Minibinder design against a Sutterellaceae flavodoxin-like protein

The binder covers a patch of the target, a flavodoxin-like domain-containing protein from Sutterellaceae, where a helical face meets several loops. The helix offers tyrosines and polar side chains. Beside it lie a loop with two tryptophans, another with an arginine, and a small pocket lined by serine, threonine and backbone groups.

Target sequence, possibly one domain of the full protein: MHCFTRRTFLAATAASLAAVAAPAQAAGTSAIVLFSRTGNTRILAEHIAARTGAPIFEIEPAVPYAESYSDMTYIAQSEIRSDARRAIKKPLPDLARYRRVFICGPLWWGGLNVPMRSYLDEAKLSGKELFPVTTSGRSSPEILVRDVKRLAPGCKVRREFWVPGSEARSSLGELDAWLKASGF

Starting minibinder, 72 residues: MAELPPGSLPSELSDEELREVALRIATDEKSVNPVQREFFAELREFLESEESSKFSSAKEIYEYVAKKYFDD

Predicted complex (target, then binder):
């Protein structure tokens, strides 16, 4: 019987993988960089990881933001107005082997969140494709792409995915469509 | 002009000081982007409205409006 054993199946999969190699290699060469304070953007990032196999690398501020909602959002507003940076925990993830990077994090006050700004300053991503993925309240998605382009010179910044944070769990079908359109 | 020290937090402001800061920032077109301008305009409108009486403080009004813009 020429039925493939598990080893033969793997070999046949490798041969089939050569024919389908672009999607699998694309998944193997992509990573997710995530900042999420309350988990809304994390919902999107975890779904992307499940669909693509991309590992998640989470960014954390070295000093936590204030616990009070009013203080936290006021600090964030001031930081966005001044284009501030905030120290982030080290070491940064090593992204050398990844060509395509999902930049996942909320928009704050019409701008890219400050922990991610600090990451983009430090991460040396030149030559990669960046896929912005965000949640927010009322906002303008073109500001996200503008901020990522400004902060990651030498990268190809692709079309963003954006939804209201309250709709993250109910938007996973739209996220799948966006992933497919984005070559995943 | 907003004369509060840099780094002042809402928890450090009186309700009156927070109202003053919000109203001042809402009129300063050069210091804010369009999303921030919309937020402060909406905040000012609520602070000046009869609907403000539904809330215990300006800080509660601030948080109510801010949740429409700042979610994660």
């Amino acid at each position: 019987m020429h039925c493939f054993t598990r080893r033969t199946f793997l070999a046949a999969t490798a041969a089939s993988l050569a024919a389908v190699a672009a999607p699998a290699q694309a998944a193997g060469t992509s990573a997710i960089v995530l900042f999420s304070r309350t988990g809304n953007t994390r919902i999107l990032a975890e779904h992307i990881a499940a669909r693509t196999g991309a590992p998640i690398f989470e960014i954390e501020p070295a000093v936590p933001y204030a616990e009070s909602y009013s203080d936290m959002t006021y600090i964030a507003q001031s930081e966005i107005r001044s284009d501030a940076r905030r120290a982030i925990k080290k070491p940064l993830p090593d992204l050398a082997r990844y060509r395509r990077v999902f930049i996942c994090g909320p928009l704050w006050w019409g701008g890219l969140n400050v922990p991610m700004r600090s990451y983009l300053d430090e991460a040396k991503l030149s030559g990669k494709e960046l896929f912005p993925v965000t949640t927010s309240g009322r906002s303008s998605p073109e500001i996200l792409v503008r901020d990522v382009k400004r902060l990651a010179p030498g990268c190809k910044v692709r079309r963003e995915f954006w939804v209201p944070g309250s709709e993250a769990r109910s938007s996973l079908g739209e996220l799948d469509a966006w992933l497919k359109a984005s070559g995943f | 002009m907003a004369e509060l020290p840099p780094g002042s937090l809402p928890s450090e402001l009186s309700d009156e000081e927070l109202r003053e800061v919000a109203l001042r920032i809402a009129t300063d077109e050069k210091s804010v982007n369009p999303v921030q301008r919309e937020f402060f305009a909406e905040l000012r409108e609520f602070l000046e409205s009869e609907e403000s009486s539904k809330f215990s403080s300006a800080k509660e009004i601030y948080e109510y409006v801010a949740k429409k813009y700042f979610d994660d």

At the start, the binder's N-terminal loop lies against the target helix, its second and fourth helices flank the target's W109, and its acidic tail reaches into the pocket at target residues S36 to T41. Each design is made from the current lead and compared with it, and edits always refer to binder residues. All structures and outcomes here are computed: each ranking comes from a predicted interface, with no laboratory measurement behind it.

The first design is E3D+Q36R+K68F. In the starting binder, E3 has no steady contact, Q36 touches the target's Q77 and W109, and K68 lies against the target's R138, backbone bonded to backbone. The design ranks better and becomes the current lead. The new D3 hydrogen-bonds to target Y74 and forms a salt bridge with target R81, while the binder's R36 rests on target Q77 and R81 despite sharing the latter's charge. Binder F68 keeps the lysine's contacts without its charge. A new ion pair and less repulsion near target R138 could both help, but no single edit can be credited.

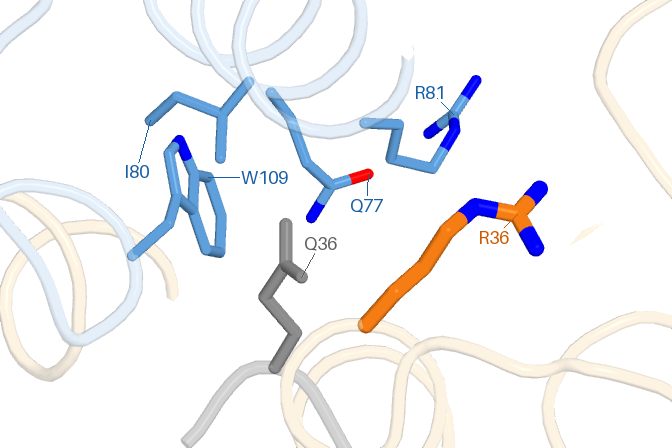
Q36R among target Q77, I80, R81 and W109, with the old side chain gray, the new one orange and target residues blue. Throughout, dashed lines are the polar contacts of just the one model drawn; some don't hold up in repeat predictions, and the text doesn't count them.

K67D replaces a lysine in the fourth helix that leans on the target's Y69. The predicted effect is positive, and the edit is carried forward in the current lead. Aspartate stays against that tyrosine and adds a hydrogen bond to it. A short carboxylate is a good acceptor for a phenolic hydroxyl, which probably explains the gain.

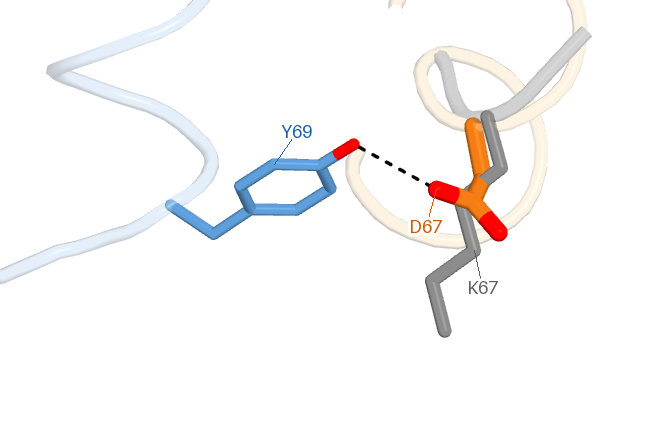
K67D beside target Y69.

R36N alters the second-helix arginine that now hydrogen-bonds to target Q77 and lies along target R81. This design ranks far worse. Asparagine only grazes the target's S139, and the binder's D3 loses its links to target Y74 and R81. The shorter side chain seems unable to keep this part of the binder seated on the target helix, even though it removes a pairing of like charges.

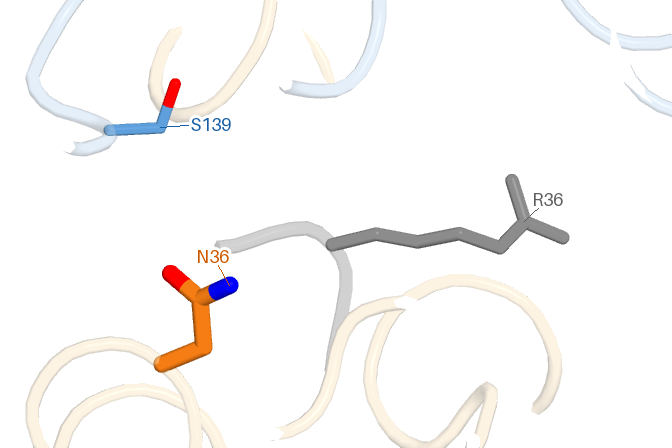
R36N near target S139, with the old binder laid onto the new pose.

In S8K+I25Y+Y69M, the old serine brushes target Y74, the isoleucine has no steady partner, and the tyrosine sits on target W109 while hydrogen-bonding to target R138. The predicted effect is strongly negative. The new lysine remains peripheral, and binder Y25 gains contacts with target Q77 and W109. Methionine stays on the tryptophan but lacks the bond to the arginine, a plausible cause that this combination cannot isolate.

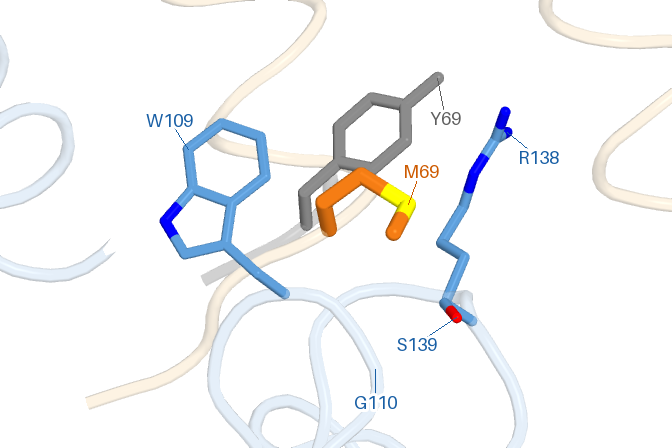
Y69M with target W109, G110, R138 and S139.

D67W exchanges the aspartate that hydrogen-bonds to the target's Y69 for a large aromatic residue. It ranks worse than the current lead. Tryptophan makes only glancing contact with target Y69 and G137. Both lysine and tryptophan lack the aspartate's hydrogen bond and rank below it, which supports the idea that this bond matters.

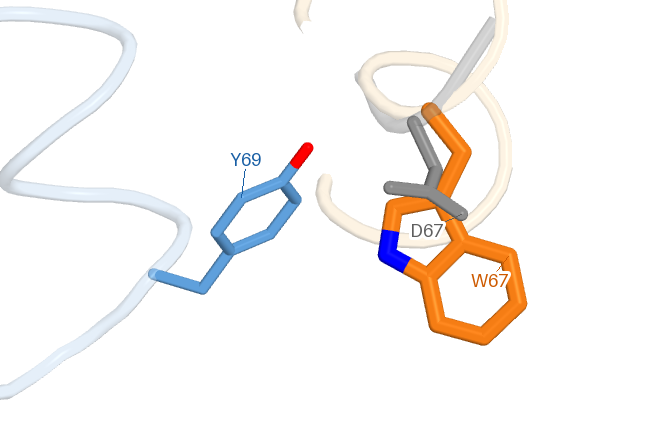
D67W beside target Y69.

V35Q changes a second-helix valine that rests on the target's W109. The result is a large negative predicted effect. Glutamine finds no lasting contact, and the neighboring binder R36 lets go of target Q77. A compact nonpolar side chain likely suits the tryptophan surface better than a flexible amide does.

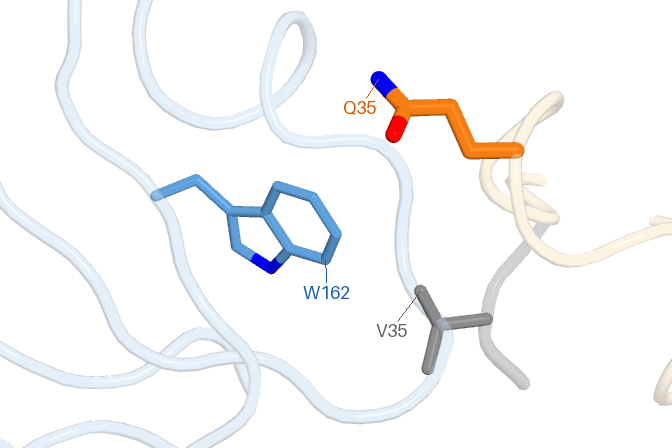
V35Q and target W162, with the old binder laid onto the new pose.

Y69M, now on its own, removes the binder tyrosine that bridges target W109 and R138. The design ranks far worse. Methionine retains the packing and backbone bond with the tryptophan, but the hydrogen bond to the arginine is gone, and contacts with target Y74 are lost farther away. This edit is thus enough for a large drop, probably because the site uses both the tyrosine's flat ring and its hydroxyl.

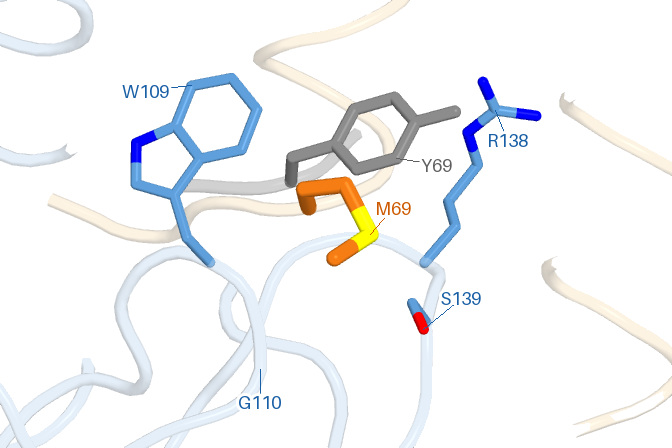
Y69M among target W109, G110, R138 and S139.

I25Y+Y69M+D72Q changes the noncontacting isoleucine, the same bridging tyrosine and the binder's terminal aspartate. That aspartate hydrogen-bonds to the target's S36, T38 and T41 side chains and to the backbone from R37 to T41. Together the edits rank far worse. Binder Y25 again reaches target Q77 and W109, but glutamine gives up much of the pocket network and lies against target R37, T38 and Y69. A neutral amide should suit this cluster of donors less well, although Y69M could account for the drop by itself.

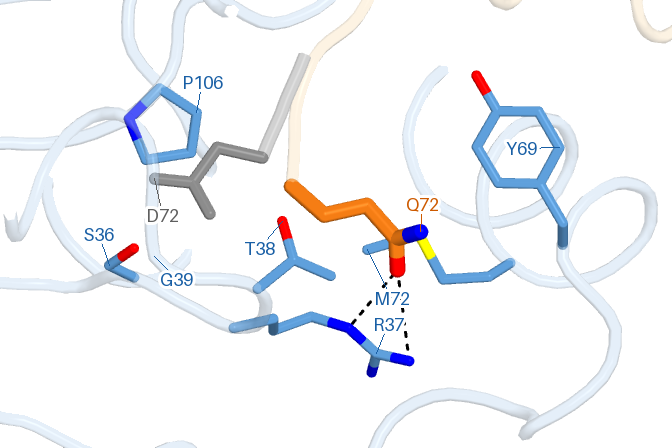
D72Q with target S36 to G39, Y69, M72 and P106.

With I25Y+R36N+Y69M, the isoleucine is replaced along with the arginine on target Q77 and R81 and the tyrosine on target W109 and R138. The predicted effect is strongly negative. The binder shifts, bringing its N36 against target S139 and S140 while its Y25 meets target Q77 and W109. Two of these edits are each costly alone, and the new contacts evidently do not compensate.

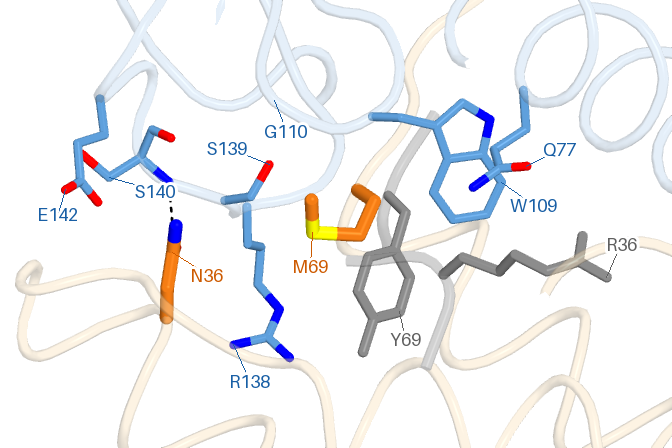
Y69M and R36N with target Q77, W109, R138, S139 and S140.

K30I+Y69M+D72Q involves a loop lysine with no steady contact, the bridging tyrosine and the aspartate in the pocket. This combination ranks far worse. The new isoleucine also stays clear of the target, methionine lacks the bond to target R138, and glutamine loses much of the pocket network as the binder changes position. The latter two edits are the likely causes, and little can be learned about K30I.

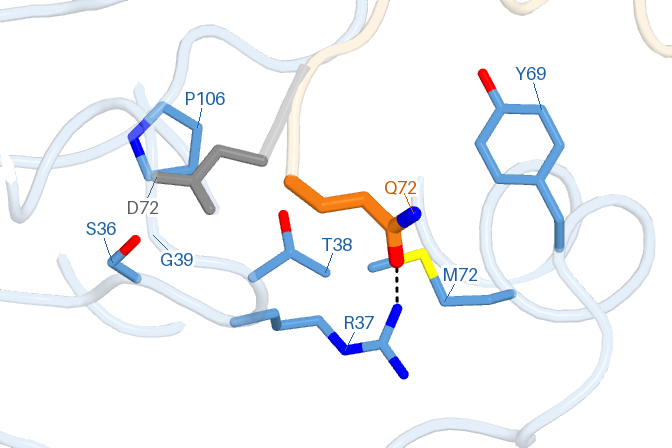
D72Q near target S36 to G39, Y69, M72 and P106.

F70S shrinks a phenylalanine in the binder's tail that nestles among target Y69, M72, T73, A76, W108 and W109. The ranking is essentially unchanged, so the current lead stays. Serine keeps contact with target W108 and a backbone bond to target Y69, and it adds a backbone bond to target G137. Binder R36 also picks up bonds to target Y74 and S78. These gains may offset the lost packing, or the ring may contribute less than its contacts suggest.

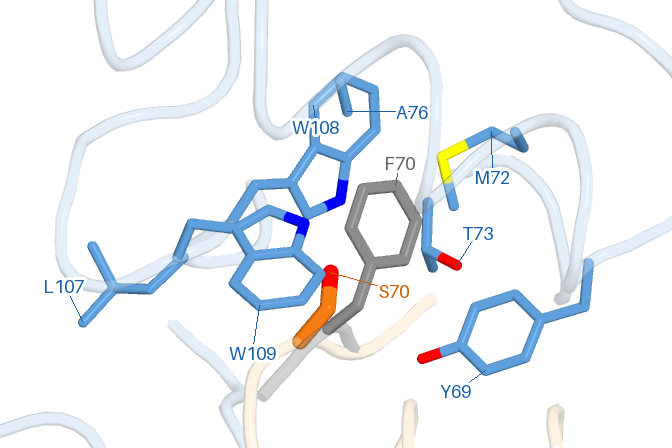
F70S among target Y69, M72, T73, A76, W108 and W109.

I25Y+D28E+D72Q pairs two positions lacking steady contacts with the aspartate held by target S36 to T41. It ranks far worse. Neither Y25 nor E28 of the binder settles on the target, while glutamine again misses the bonds to the pocket's hydroxyl groups. With the binder's Y69 still present, the loss points more clearly to D72Q, though the other edits cannot be excluded.

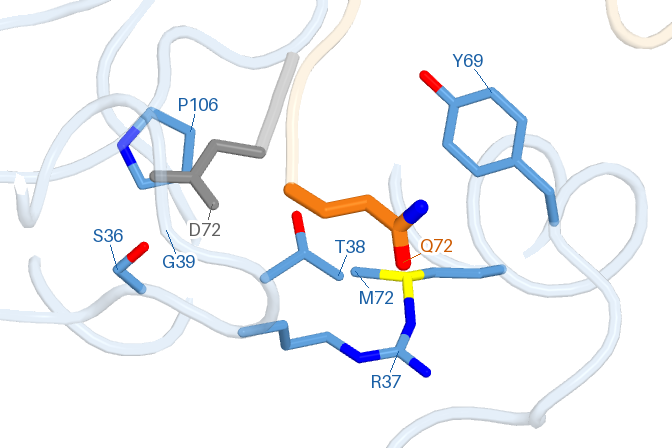
D72Q alongside target S36 to G39, Y69, M72 and P106.

F70W enlarges the ring that lies between the target helix and target W108 and W109. Its predicted effect is strongly negative. Tryptophan touches the same residues, but the binder's D72 loses hydrogen bonds to target T38 and N40. Since serine is tolerated here, the likely problem is excess bulk that disturbs the tail's fit in the pocket.

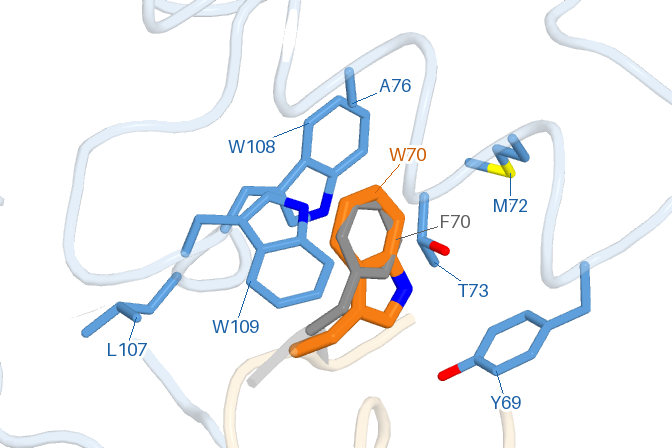
F70W among target Y69, M72, T73, A76, W108 and W109.

F68L swaps the fourth-helix phenylalanine lying against target R138. The design ranks about level with the current lead and is not carried forward. Leucine preserves both the packing and the backbone hydrogen bond, so an aromatic ring appears unnecessary here.

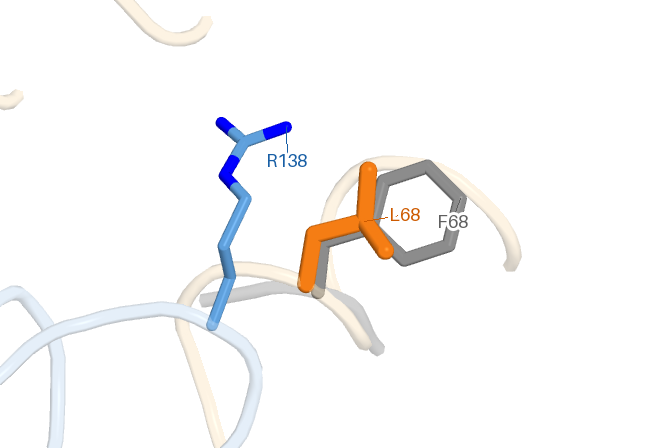
F68L beside target R138.

L4Y+F39I+A66V edits residues that touch the target's Y74, W109 and T73, respectively. The design ranks far worse. The new tyrosine stays on target Y74, isoleucine meets target R138 instead of W109, and valine contacts target Y69, T73 and W109. Binder V35 also leaves that tryptophan. Disturbed packing around it is a reasonable explanation, but the edits' shares are unknown.

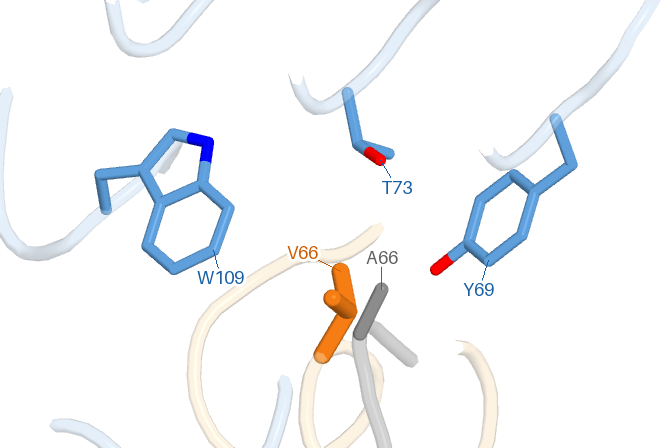
A66V with target Y69, T73 and W109.

E42W replaces the second-helix glutamate that forms a salt bridge with target R138. Here the predicted effect is negative. Tryptophan makes no steady contact, and the binder's Y69 loses its own bond to the arginine. The glutamate may both balance the arginine's charge and hold it in place for the tyrosine.

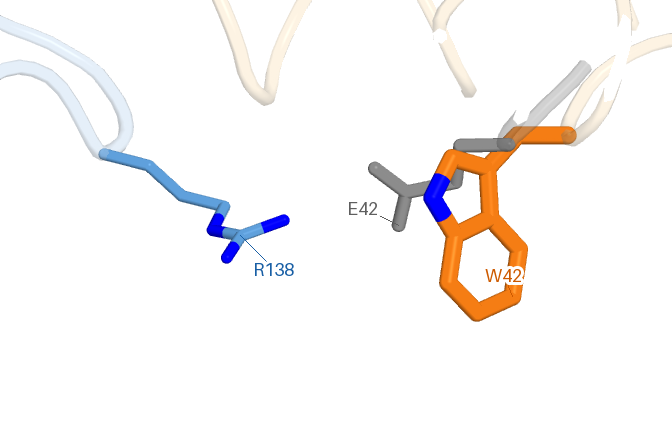
E42W near target R138.

In L4Q+F39G+F40W, the old leucine rests on target Y74, the first phenylalanine covers target W109, and the second just reaches target Q77. The combination ranks far worse. Glutamine only skims target S78, and neither glycine nor tryptophan holds a contact. Glycine removes a ring from the interface and may also loosen the second helix, though the three effects cannot be separated.

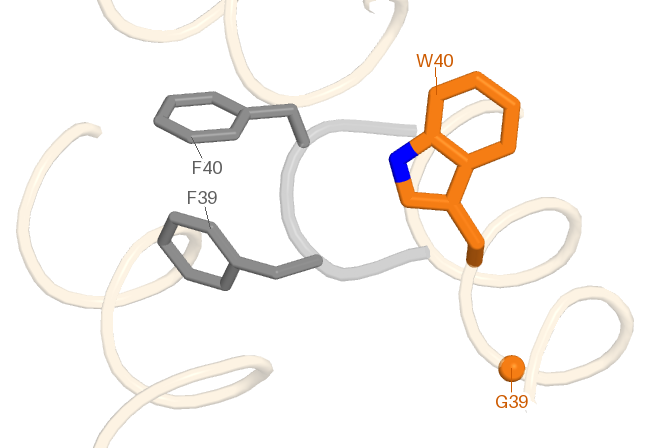
F39G and F40W, with the old binder laid onto the new pose and no target residue close enough to draw.

The best design overall is the second, which carries E3D+Q36R+K67D+K68F. It ranks better than the start, and its interface is predicted with confidence.

Final sequence: MADLPPGSLPSELSDEELREVALRIATDEKSVNPVRREFFAELREFLESEESSKFSSAKEIYEYVADFYFDD

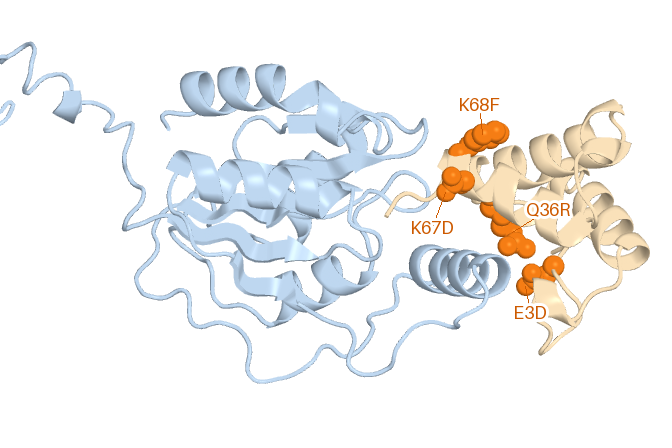
The whole final complex, with the target pale blue, the binder pale orange and side chains that differ from the start as orange spheres.

Against this target, the predictions favor a binder that ends in an aspartate at position 72, seated in the target's S36 to T41 pocket, although the evidence comes only from combined edits. Around target W109 and R138, they favor a tyrosine at binder position 69, a compact nonpolar residue at 35, a glutamate at 42 and, less certainly, a phenylalanine at 39. Along the target helix, they prefer a short hydrogen-bond acceptor at binder position 67 and the long reach of arginine at 36, with the binder's D3 a possible help near target Y74 and R81.

Binder position 68 accepts phenylalanine or leucine, and position 70 accepts phenylalanine or serine but fares badly with tryptophan. The predictions also disfavor trading a polar partner for bulk at binder positions 42 and 67, putting glutamine at 35, shortening 36 to asparagine and using methionine at 69. In these models, new contacts elsewhere, such as those from a tyrosine at binder position 25, do not make up for losing the central ones.